The binder covers a surface of its target, a DUF2750 domain-containing protein, where an exposed strand runs between hydrophobic patches and acidic loops. It is a 64-residue minibinder that pairs a strand of its own with the target's and rests two helices alongside. All structures and binding effects here are computed estimates that only experiments could confirm.

Target sequence: MSTTPQDRHSLLAQNPEQRSAYLLTALVENKIIWTLVDDDGAMILTTDEEDCIPVWPDEIFAMDWVNDEWSHCRAHSISLDEWQQRWLPGLEEDEIQIALFPLPAEEGLIMAPSEMAEKLGR

Starting binder: VRRGFEVSVWPLGDWDTEESRRYRAIRRLAKEIARRLGLDLSPREMRALRRIVKPIYEAAERAQ

Modelled complex:
Amino acid sequence: MSTTPQDRHSLLAQNPEQRSAYLLTALVENKIIWTLVDDDGAMILTTDEEDCIPVWPDEIFAMDWVNDEWSHCRAHSISLDEWQQRWLPGLEEDEIQIALFPLPAEEGLIMAPSEMAEKLGR
Amino acid sequence: VRRGFEVSVWPLGDWDTEESRRYRAIRRLAKEIARRLGLDLSPREMRALRRIVKPIYEAAERAQ
Repeated sequence: MSTTPQDRHSLLAQNPEQRSAYLLTALVENKIIWTLVDDDGAMILTTDEEDCIPVWPDEIFAMDWVNDEWSHCRAHSISLDEWQQRWLPGLEEDEIQIALFPLPAEEGLIMAPSEMAEKLGR
Repeated sequence: VRRGFEVSVWPLGDWDTEESRRYRAIRRLAKEIARRLGLDLSPREMRALRRIVKPIYEAAERAQ
């Protein structure tokens, strides 16, 4: 499945709750999720409140972040199986939260790895 | 667009570089310290602890 220009415009207009719901559905249906990486690993956004890993339903949304201080990053796809079996447990162990479908101008919903695992596995 | 956050790298085994291994070791050490002291630290407090632990870890690593 690929995101059309019209679908992209529609999704970018949605609020964080709507974008997170879309991402969860897309992940289950398409069996793939996207994040940003460099040669050393996955990019973590650290705020005053928490560390979180950003994730998106399609490469094009991750690539919207690749500029300025992020110009060295690239989009990285993760299968649903690898996400559930390796990434979520590792993120939970390291106490890294998940930012669902953030935009450069608007944060996404923040979800604990165990909460996301529950929503995906149930 | 960067305001309101810092960026760091989470190493998964497939990106196994010396820097990524050190990052995970420092996180685990800080978590163990908090656990042994009975501290229930927020993510921000854990990050502050990691920043204290990092130079100590690197000095100990060099002494090996």

Each design makes a few swaps in the parent sequence, the best binder so far, and is compared with it.

## Design 1: Positions 5, 12 and 13

Binder Phe5 lies against target Leu45, Thr47 and Trp70, Leu12 meets target Arg86 and Trp87, and Gly13 grazes that arginine. Weaker or stronger: the binder with Phe5 to Ile, Leu12 to Arg and Gly13 to Asn?

Prediction: Weaker. No reliable complex emerges. Arg12 may be repelled by target Arg86, although any of the swaps could be responsible.

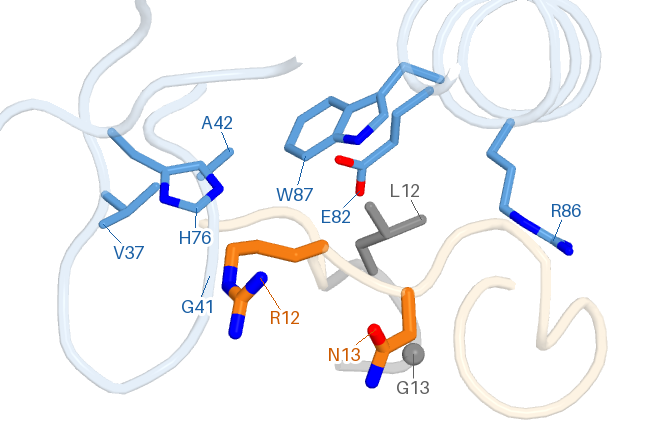
Leu12 to Arg and Gly13 to Asn near target Arg86 and Trp87, with old side chains gray, new ones orange and target residues blue. In every panel, a dashed line is a polar contact in that particular model; some don't hold up in repeat predictions, and the text doesn't count them.

## Design 2: Positions 7 and 9

Binder Val7 touches target Trp70, and Val9 rests on target Asp40, Gly41 and Met43. What do Val7 to Pro and Val9 to Ser do to affinity?

Prediction: They reduce it. The binder's placement becomes uncertain, leaving no contacts to explain the loss.

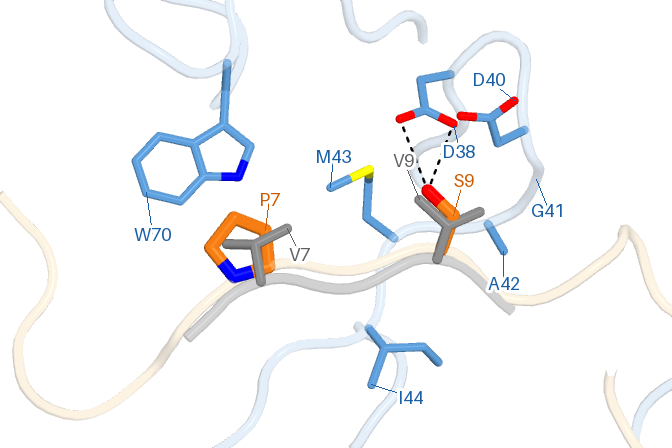
Val7 to Pro and Val9 to Ser near target Asp40, Met43 and Trp70.

## Design 3: Positions 7 and 10

Binder Trp10 sits among target Ile44, Trp87, Gly90, Leu91 and Ile96 and hydrogen-bonds to Asp94. Could Trp10 to Tyr, with Val7 to Pro beside target Trp70, give a tighter hold?

Prediction: No, a looser hold. Without a dependable structure, the two swaps are hard to tell apart.

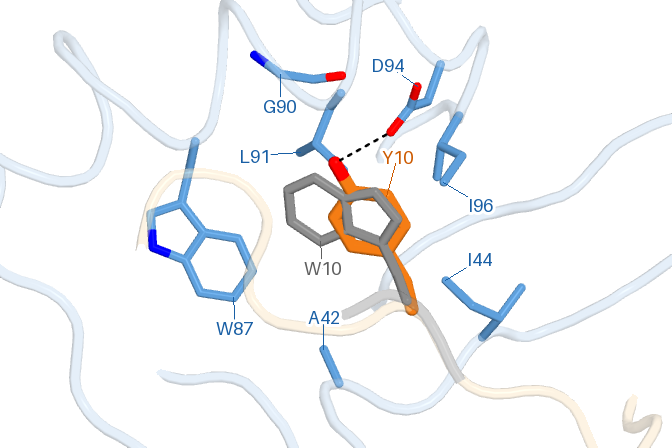
Trp10 to Tyr among target Ile44, Trp87 and Asp94.

## Design 4: Positions 10 and 43

Binder Trp10 fills that same pocket, while Pro43, in the second helix, touches target Glu49 and Glu50. Is binding gained or reduced with Trp10 to Tyr and Pro43 to Ala?

Prediction: Gained, and both swaps enter the parent sequence. Tyr10 keeps most pocket contacts and hydrogen-bonds to target Asp94 and the Gly90 backbone. Ala43 forms a backbone hydrogen bond with target Asp48, plausibly because alanine has the amide hydrogen that proline lacks. Either swap could carry the gain.

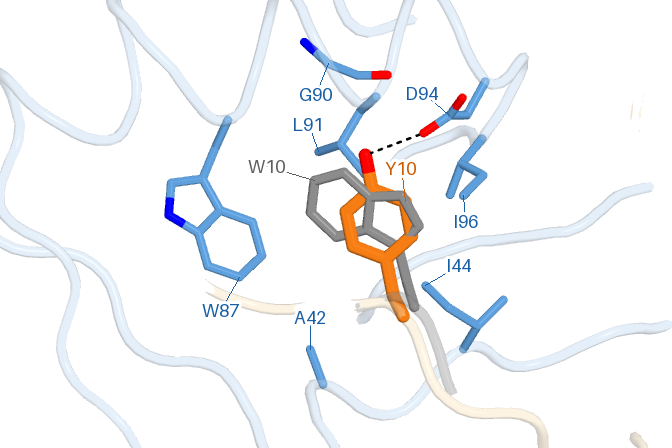
Trp10 to Tyr beside target Gly90, Leu91 and Asp94.

## Design 5: Positions 4 and 7

Binder Gly4 brushes target Thr46, and Val7 leans on target Trp70. Are Gly4 to Asn and Val7 to Pro a gain or a loss for binding?

Prediction: Seemingly a large loss. No convincing pose remains. Both swaps restrict backbone freedom, which this loop may need in its present arrangement.

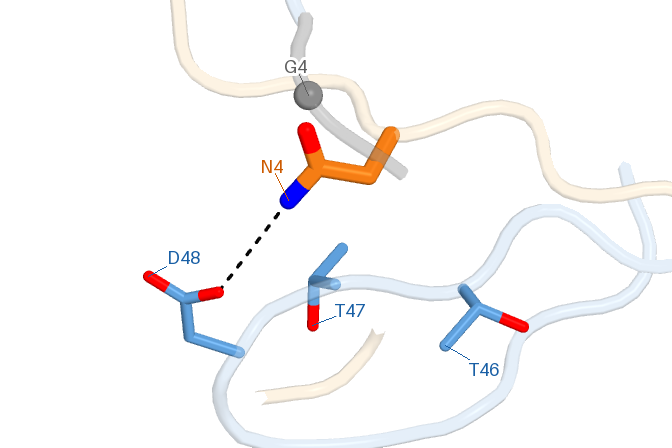
Gly4 to Asn near target Thr46, Thr47 and Asp48.

## Design 6: Positions 7 and 12

Binder Leu12 now contacts target Val37, Gly41, Ala42 and Trp87, and Val7 still meets target Trp70. Is binding enhanced by Val7 to Pro and Leu12 to Phe?

Prediction: No, greatly diminished. The binder cannot be placed reliably. Altering both ends of its short strand at once may disturb the pairing.

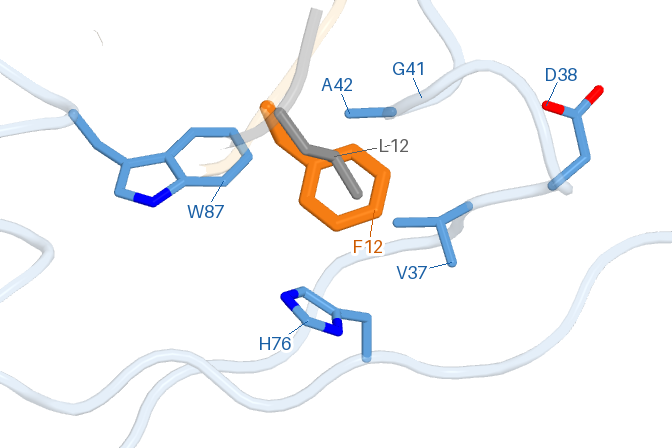
Leu12 to Phe near target Val37, His76 and Trp87.

## Design 7: Positions 5, 7 and 9

Binder Phe5 and Val7 share target Trp70, Phe5 also reaches target Leu45, and Val9 covers target Asp40 and Gly41. Weaker or stronger: the binder with Phe5 to Gln, Val7 to Pro and Val9 to Ser?

Prediction: Much weaker. The complex is poorly defined, perhaps because hydrophobic contact is lost and nothing in this sequence compensates.

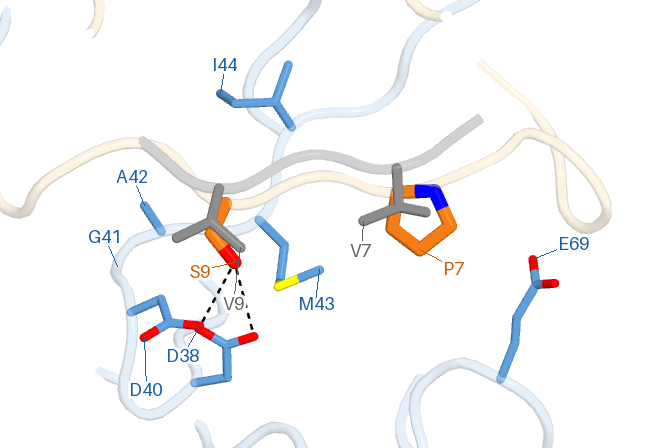
Val7 to Pro and Val9 to Ser near target Asp38, Met43 and Glu69.

## Design 8: Positions 8 and 9

Binder Ser8 pairs its backbone with target Ile44, and Val9 lies over target Asp40 and Gly41. What do Ser8 to Glu and Val9 to Ser do to affinity?

Prediction: They raise it, and both are kept. Glu8 preserves the pairing and adds packing against target Ile44, while Ser9 hydrogen-bonds to target Asp38. A small hydroxyl may suit this acidic turn, although Ser9 also appears in two earlier losses and is not tested alone.

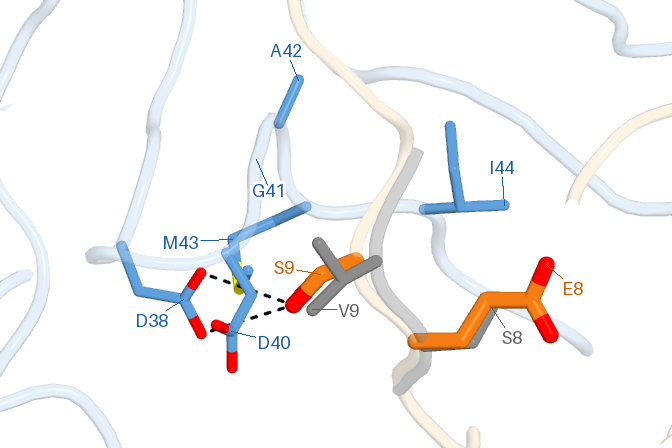
Ser8 to Glu and Val9 to Ser near target Asp38, Asp40 and Ile44.

## Design 9: Positions 5 and 12

Binder Phe5 nestles against target Leu45, Trp65 and Trp70, and Leu12 against a target patch including Val37, His76 and Trp87. Could Phe5 to Gln and Leu12 to Phe tighten the hold?

Prediction: No, a far looser hold. Phe12 keeps leucine's partners, but Gln5 touches only target Thr47. Leaving the hydrophobic patch without replacement contacts is a likely cost.

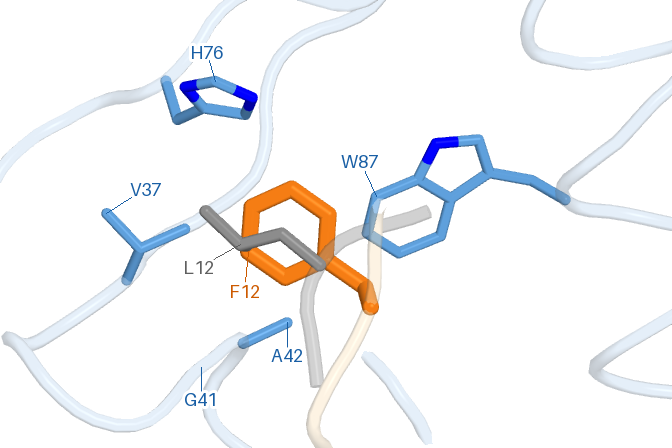
Leu12 to Phe among target Val37, Ala42, His76 and Trp87.

## Design 10: Positions 4, 27 and 47

Binder Arg27 forms a salt bridge with target Asp51 and a hydrogen bond to the Asp94 backbone. Binder Arg47 rests on target Thr46, which Gly4 skims. Is binding gained or reduced with Gly4 to Tyr, Arg27 to Ala and Arg47 to Gln?

Prediction: Sharply reduced. No trustworthy pose results. Removing two positive charges from an acidic interface probably hurts, and tyrosine's bulk may contribute.

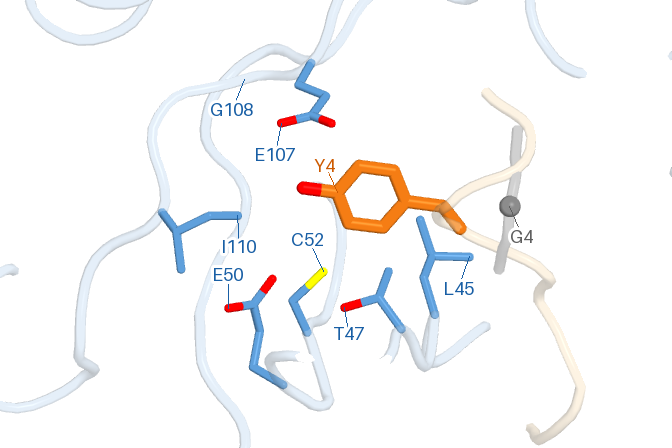
Gly4 to Tyr, overlaid on the parent's pose, near target Leu45, Thr47 and Glu107.

## Design 11: Positions 9 and 15

Binder Ser9 hydrogen-bonds to target Asp38, and Trp15 lies on target Arg86, Trp87 and Gly90. Would you call Ser9 to Phe and Trp15 to Val a gain or a loss?

Prediction: Seemingly a heavy loss. Phe9 touches more residues, including target Met43 and Cys73, but gives up the hydrogen bond, and Val15 hardly reaches the target. Binder Phe5 also leaves target Trp70, suggesting that the disturbance spreads.

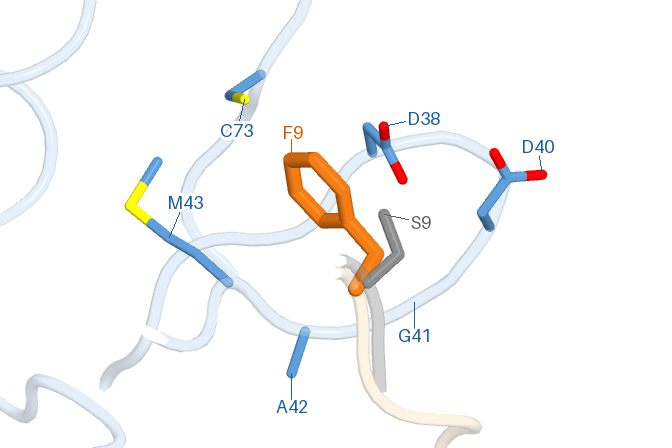
Ser9 to Phe near target Asp38, Met43 and Cys73.

## Design 12: Positions 31, 44 and 50

Binder Lys31, Arg44 and Arg50 form salt bridges with target Glu95, Asp48 and Asp51, respectively. Is binding enhanced by Lys31 to Asn, Arg44 to Tyr and Arg50 to Gln?

Prediction: No, severely diminished. The binder finds no clear position, plausibly because three neutral side chains cannot replace those charge pairs.

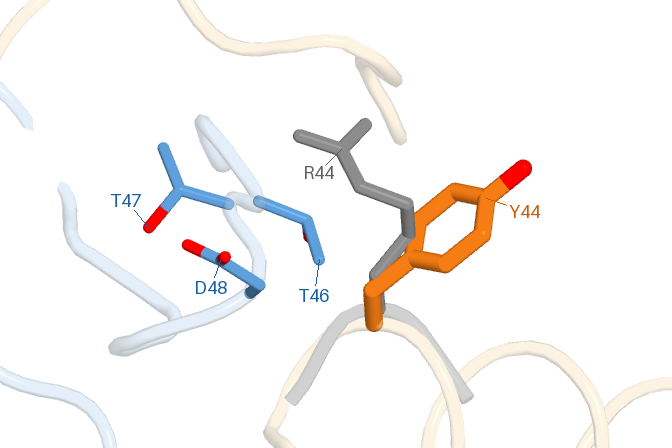
Arg44 to Tyr beside target Thr46, Thr47 and Asp48.

## Design 13: Positions 5, 7 and 20

Binder Phe5 contacts target Leu45, Trp65 and Trp70, Val7 contacts target Met43 and Trp70, and Ser20 has no lasting partner. Weaker or stronger: the binder with Phe5 to Gln, Val7 to Pro and Ser20 to Leu?

Prediction: Stronger, and all three join the parent sequence. Gln5 hydrogen-bonds to the backbone of target Thr46 and, through its own backbone, to target Trp70. Pro7 settles against target Met43, Trp70 and His72, while Leu20 only grazes target Asp94.

Design 7 also carries Gln5, Pro7 and Ser9, and differs only in lacking Glu8 and Leu20. One or both of those apparently make this loop arrangement favorable, so a swap's value can depend on the surrounding sequence.

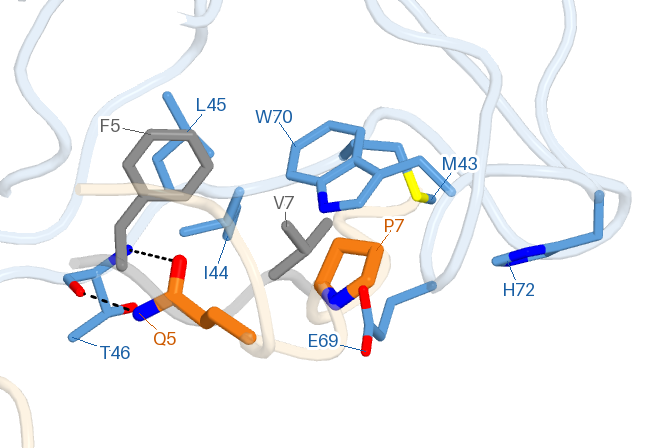
Phe5 to Gln and Val7 to Pro near target Thr46, Trp70 and His72, with the old binder overlaid on the new pose.

## Design 14: Positions 5 and 7

Binder Gln5 bonds to target Thr46 and Trp70, and Pro7 fits against target Met43, Trp70 and His72. What do Gln5 to His and Pro7 to Leu do to affinity?

Prediction: They reduce it. His5 merely brushes target Glu69, and Leu7 retains only target Trp70. The missing hydrogen bonds and narrower packing probably explain the decline.

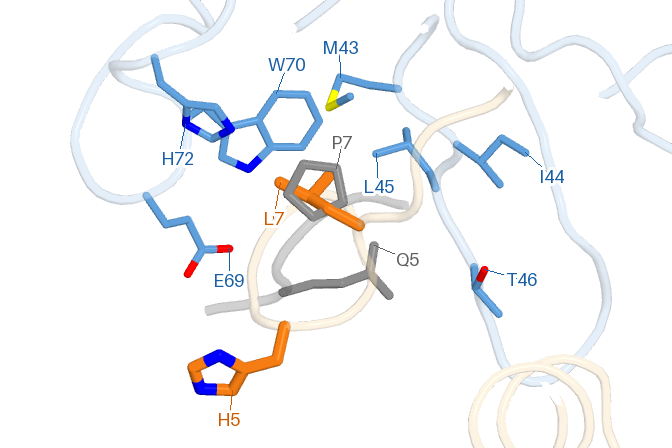
Gln5 to His and Pro7 to Leu near target Met43, Glu69 and Trp70.

## Design 15: Positions 2 and 15

Binder Arg2 touches target Trp65, while Trp15 now spans target Val37, Asp39 through Gly41, and Trp87. Could Arg2 to Trp and Trp15 to Asn give a tighter hold?

Prediction: No, the hold stays similar, and the parent sequence stands. Trp2 spreads over target Leu45, Thr46, Thr47, Trp65 and Pro102, but Asn15 makes little contact, and binder Gln5 and Pro7 lose target Trp70. Gains and losses may cancel.

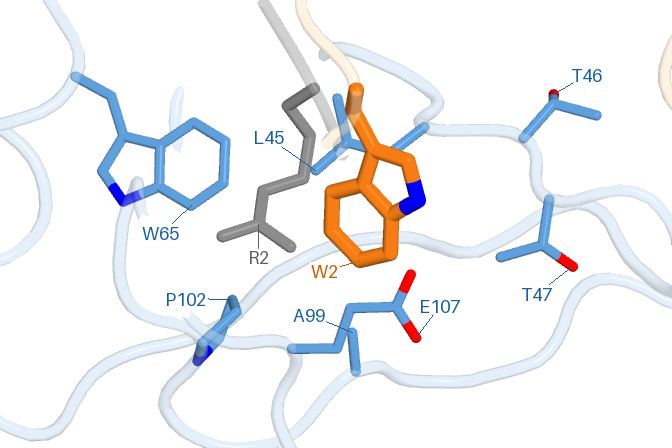
Arg2 to Trp near target Leu45, Trp65 and Pro102.

## Design 16: Positions 9 and 10

Binder Ser9 bonds to target Asp38, and Tyr10 occupies the pocket lined by target Ile44, Leu91, Asp94 and Ile96. Is binding gained or reduced with Ser9 to Trp and Tyr10 to Asp?

Prediction: Greatly reduced. No credible complex forms. Asp10 would put a negative charge in a largely hydrophobic pocket beside target Asp94, and Trp9 may crowd the turn.

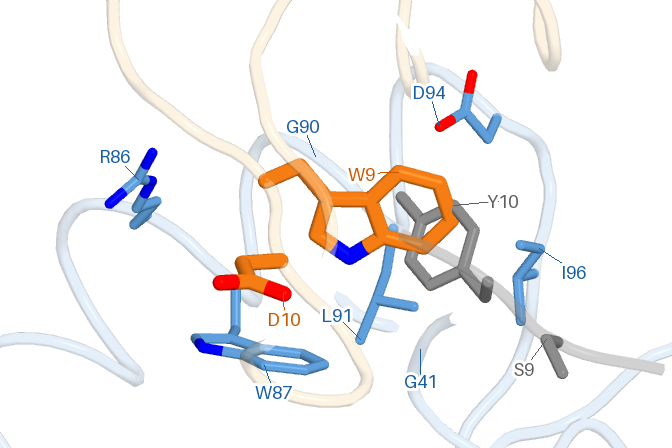
Ser9 to Trp and Tyr10 to Asp, overlaid on the parent's pose, near target Gly41, Trp87 and Asp94.

## Design 17: Positions 4 and 16

Binder Gly4 just reaches target Glu69, and Asp16 has no consistent target contact. Are Gly4 to Asn and Asp16 to Pro a gain or a loss?

Prediction: Seemingly a gain, and both carry forward. Neither adds a contact that explains it. Nearby, binder Val1 gains target Leu45, and Arg3 gains target Trp65 and Asn67 as binder Arg2 lets go. Stiffer loops, or one less negative charge near an acidic target, might help.

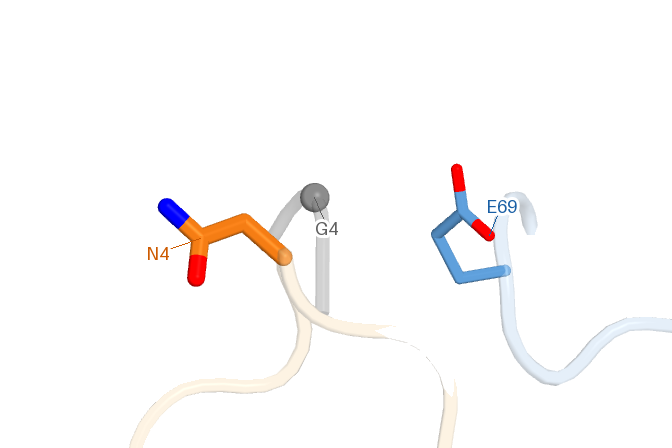
Gly4 to Asn near target Glu69.

## Design 18: Positions 7, 43 and 44

Binder Pro7 rests on target Met43, Trp70 and His72. Binder Ala43 and Arg44 grip the target loop from Thr47 to Glu50, with a salt bridge to Asp48. Is binding enhanced by Pro7 to Met, Ala43 to Tyr and Arg44 to Phe?

Prediction: No, much diminished. The bound arrangement is unresolved. Two aromatic rings probably fit this acidic loop poorly, and losing proline may add to the cost.

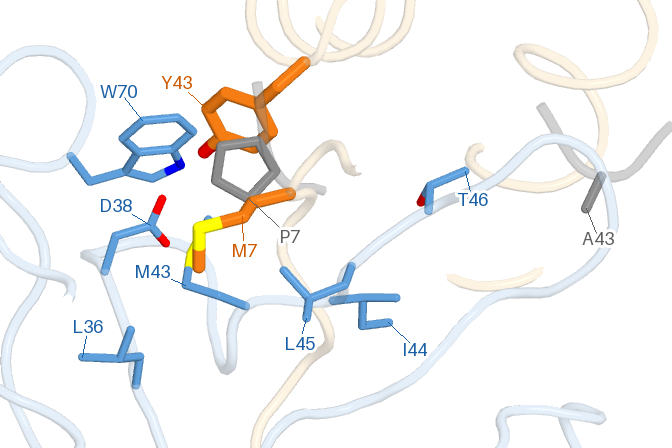
Pro7 to Met and Ala43 to Tyr, with target Met43, Thr46 and Trp70.

## Design 19: Positions 44 and 50

Binder Arg44 pairs with target Asp48, and Arg50 with target Asp51. Weaker or stronger: the binder with Arg44 to Lys and Arg50 to Gly?

Prediction: Much weaker. Lys44 keeps the backbone bond to target Thr47 but loses the salt bridge despite its charge, and Gly50 makes no steady contact. Binder Arg47 picks up target Asp51, apparently without making up the difference. Glycine may also destabilize the helix.

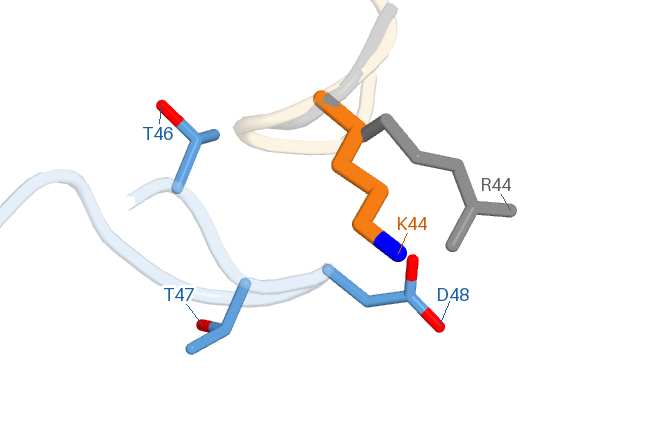
Arg44 to Lys beside target Thr46, Thr47 and Asp48.

## What this target wants

Design 17 is the best overall, with a confidently modelled interface and far better predicted binding than the start. It carries Asn4, Gln5, Pro7, Glu8, Ser9, Tyr10, Pro16, Leu20 and Ala43.

Final binder: VRRNQEPESYPLGDWPTEELRRYRAIRRLAKEIARRLGLDLSAREMRALRRIVKPIYEAAERAQ

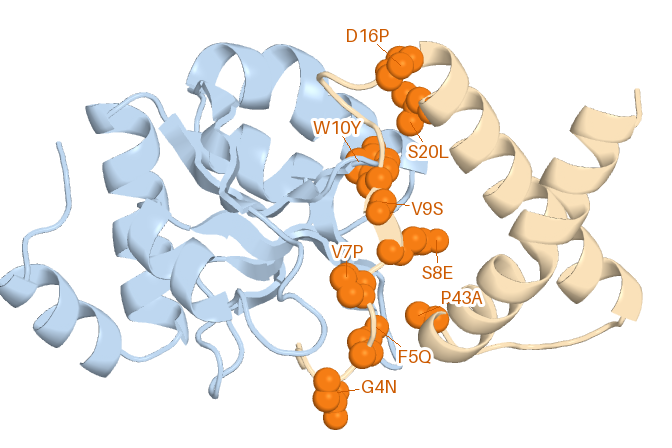
The final complex, with the target pale blue, the binder pale orange and side chains that differ from the start as orange spheres.

The predictions favor a binder strand whose positions 8 and 10 pair with the backbone of target Ile44 and Ala42. Position 9 suits a small hydrogen-bonding side chain facing target Asp38, and position 10 an aromatic ring that fills the pocket and bonds to target Asp94. Binder Leu12 and Trp15 cover the neighboring surface. Gln5 and Pro7 suit the region around target Trp70, but are favored only in sequences that also carry Glu8 and Leu20.

On the binder's helices, the predictions favor positive side chains at 24, 27, 31, 44 and 50, facing target Asp48, Asp51 and Glu93 through Glu95, and a small residue with a free backbone amide at 43. They argue against removing those charges, putting bulky rings at 9, 43 or 44, or burying an acid at 10. Because every design combines swaps, each single-position preference remains an inference.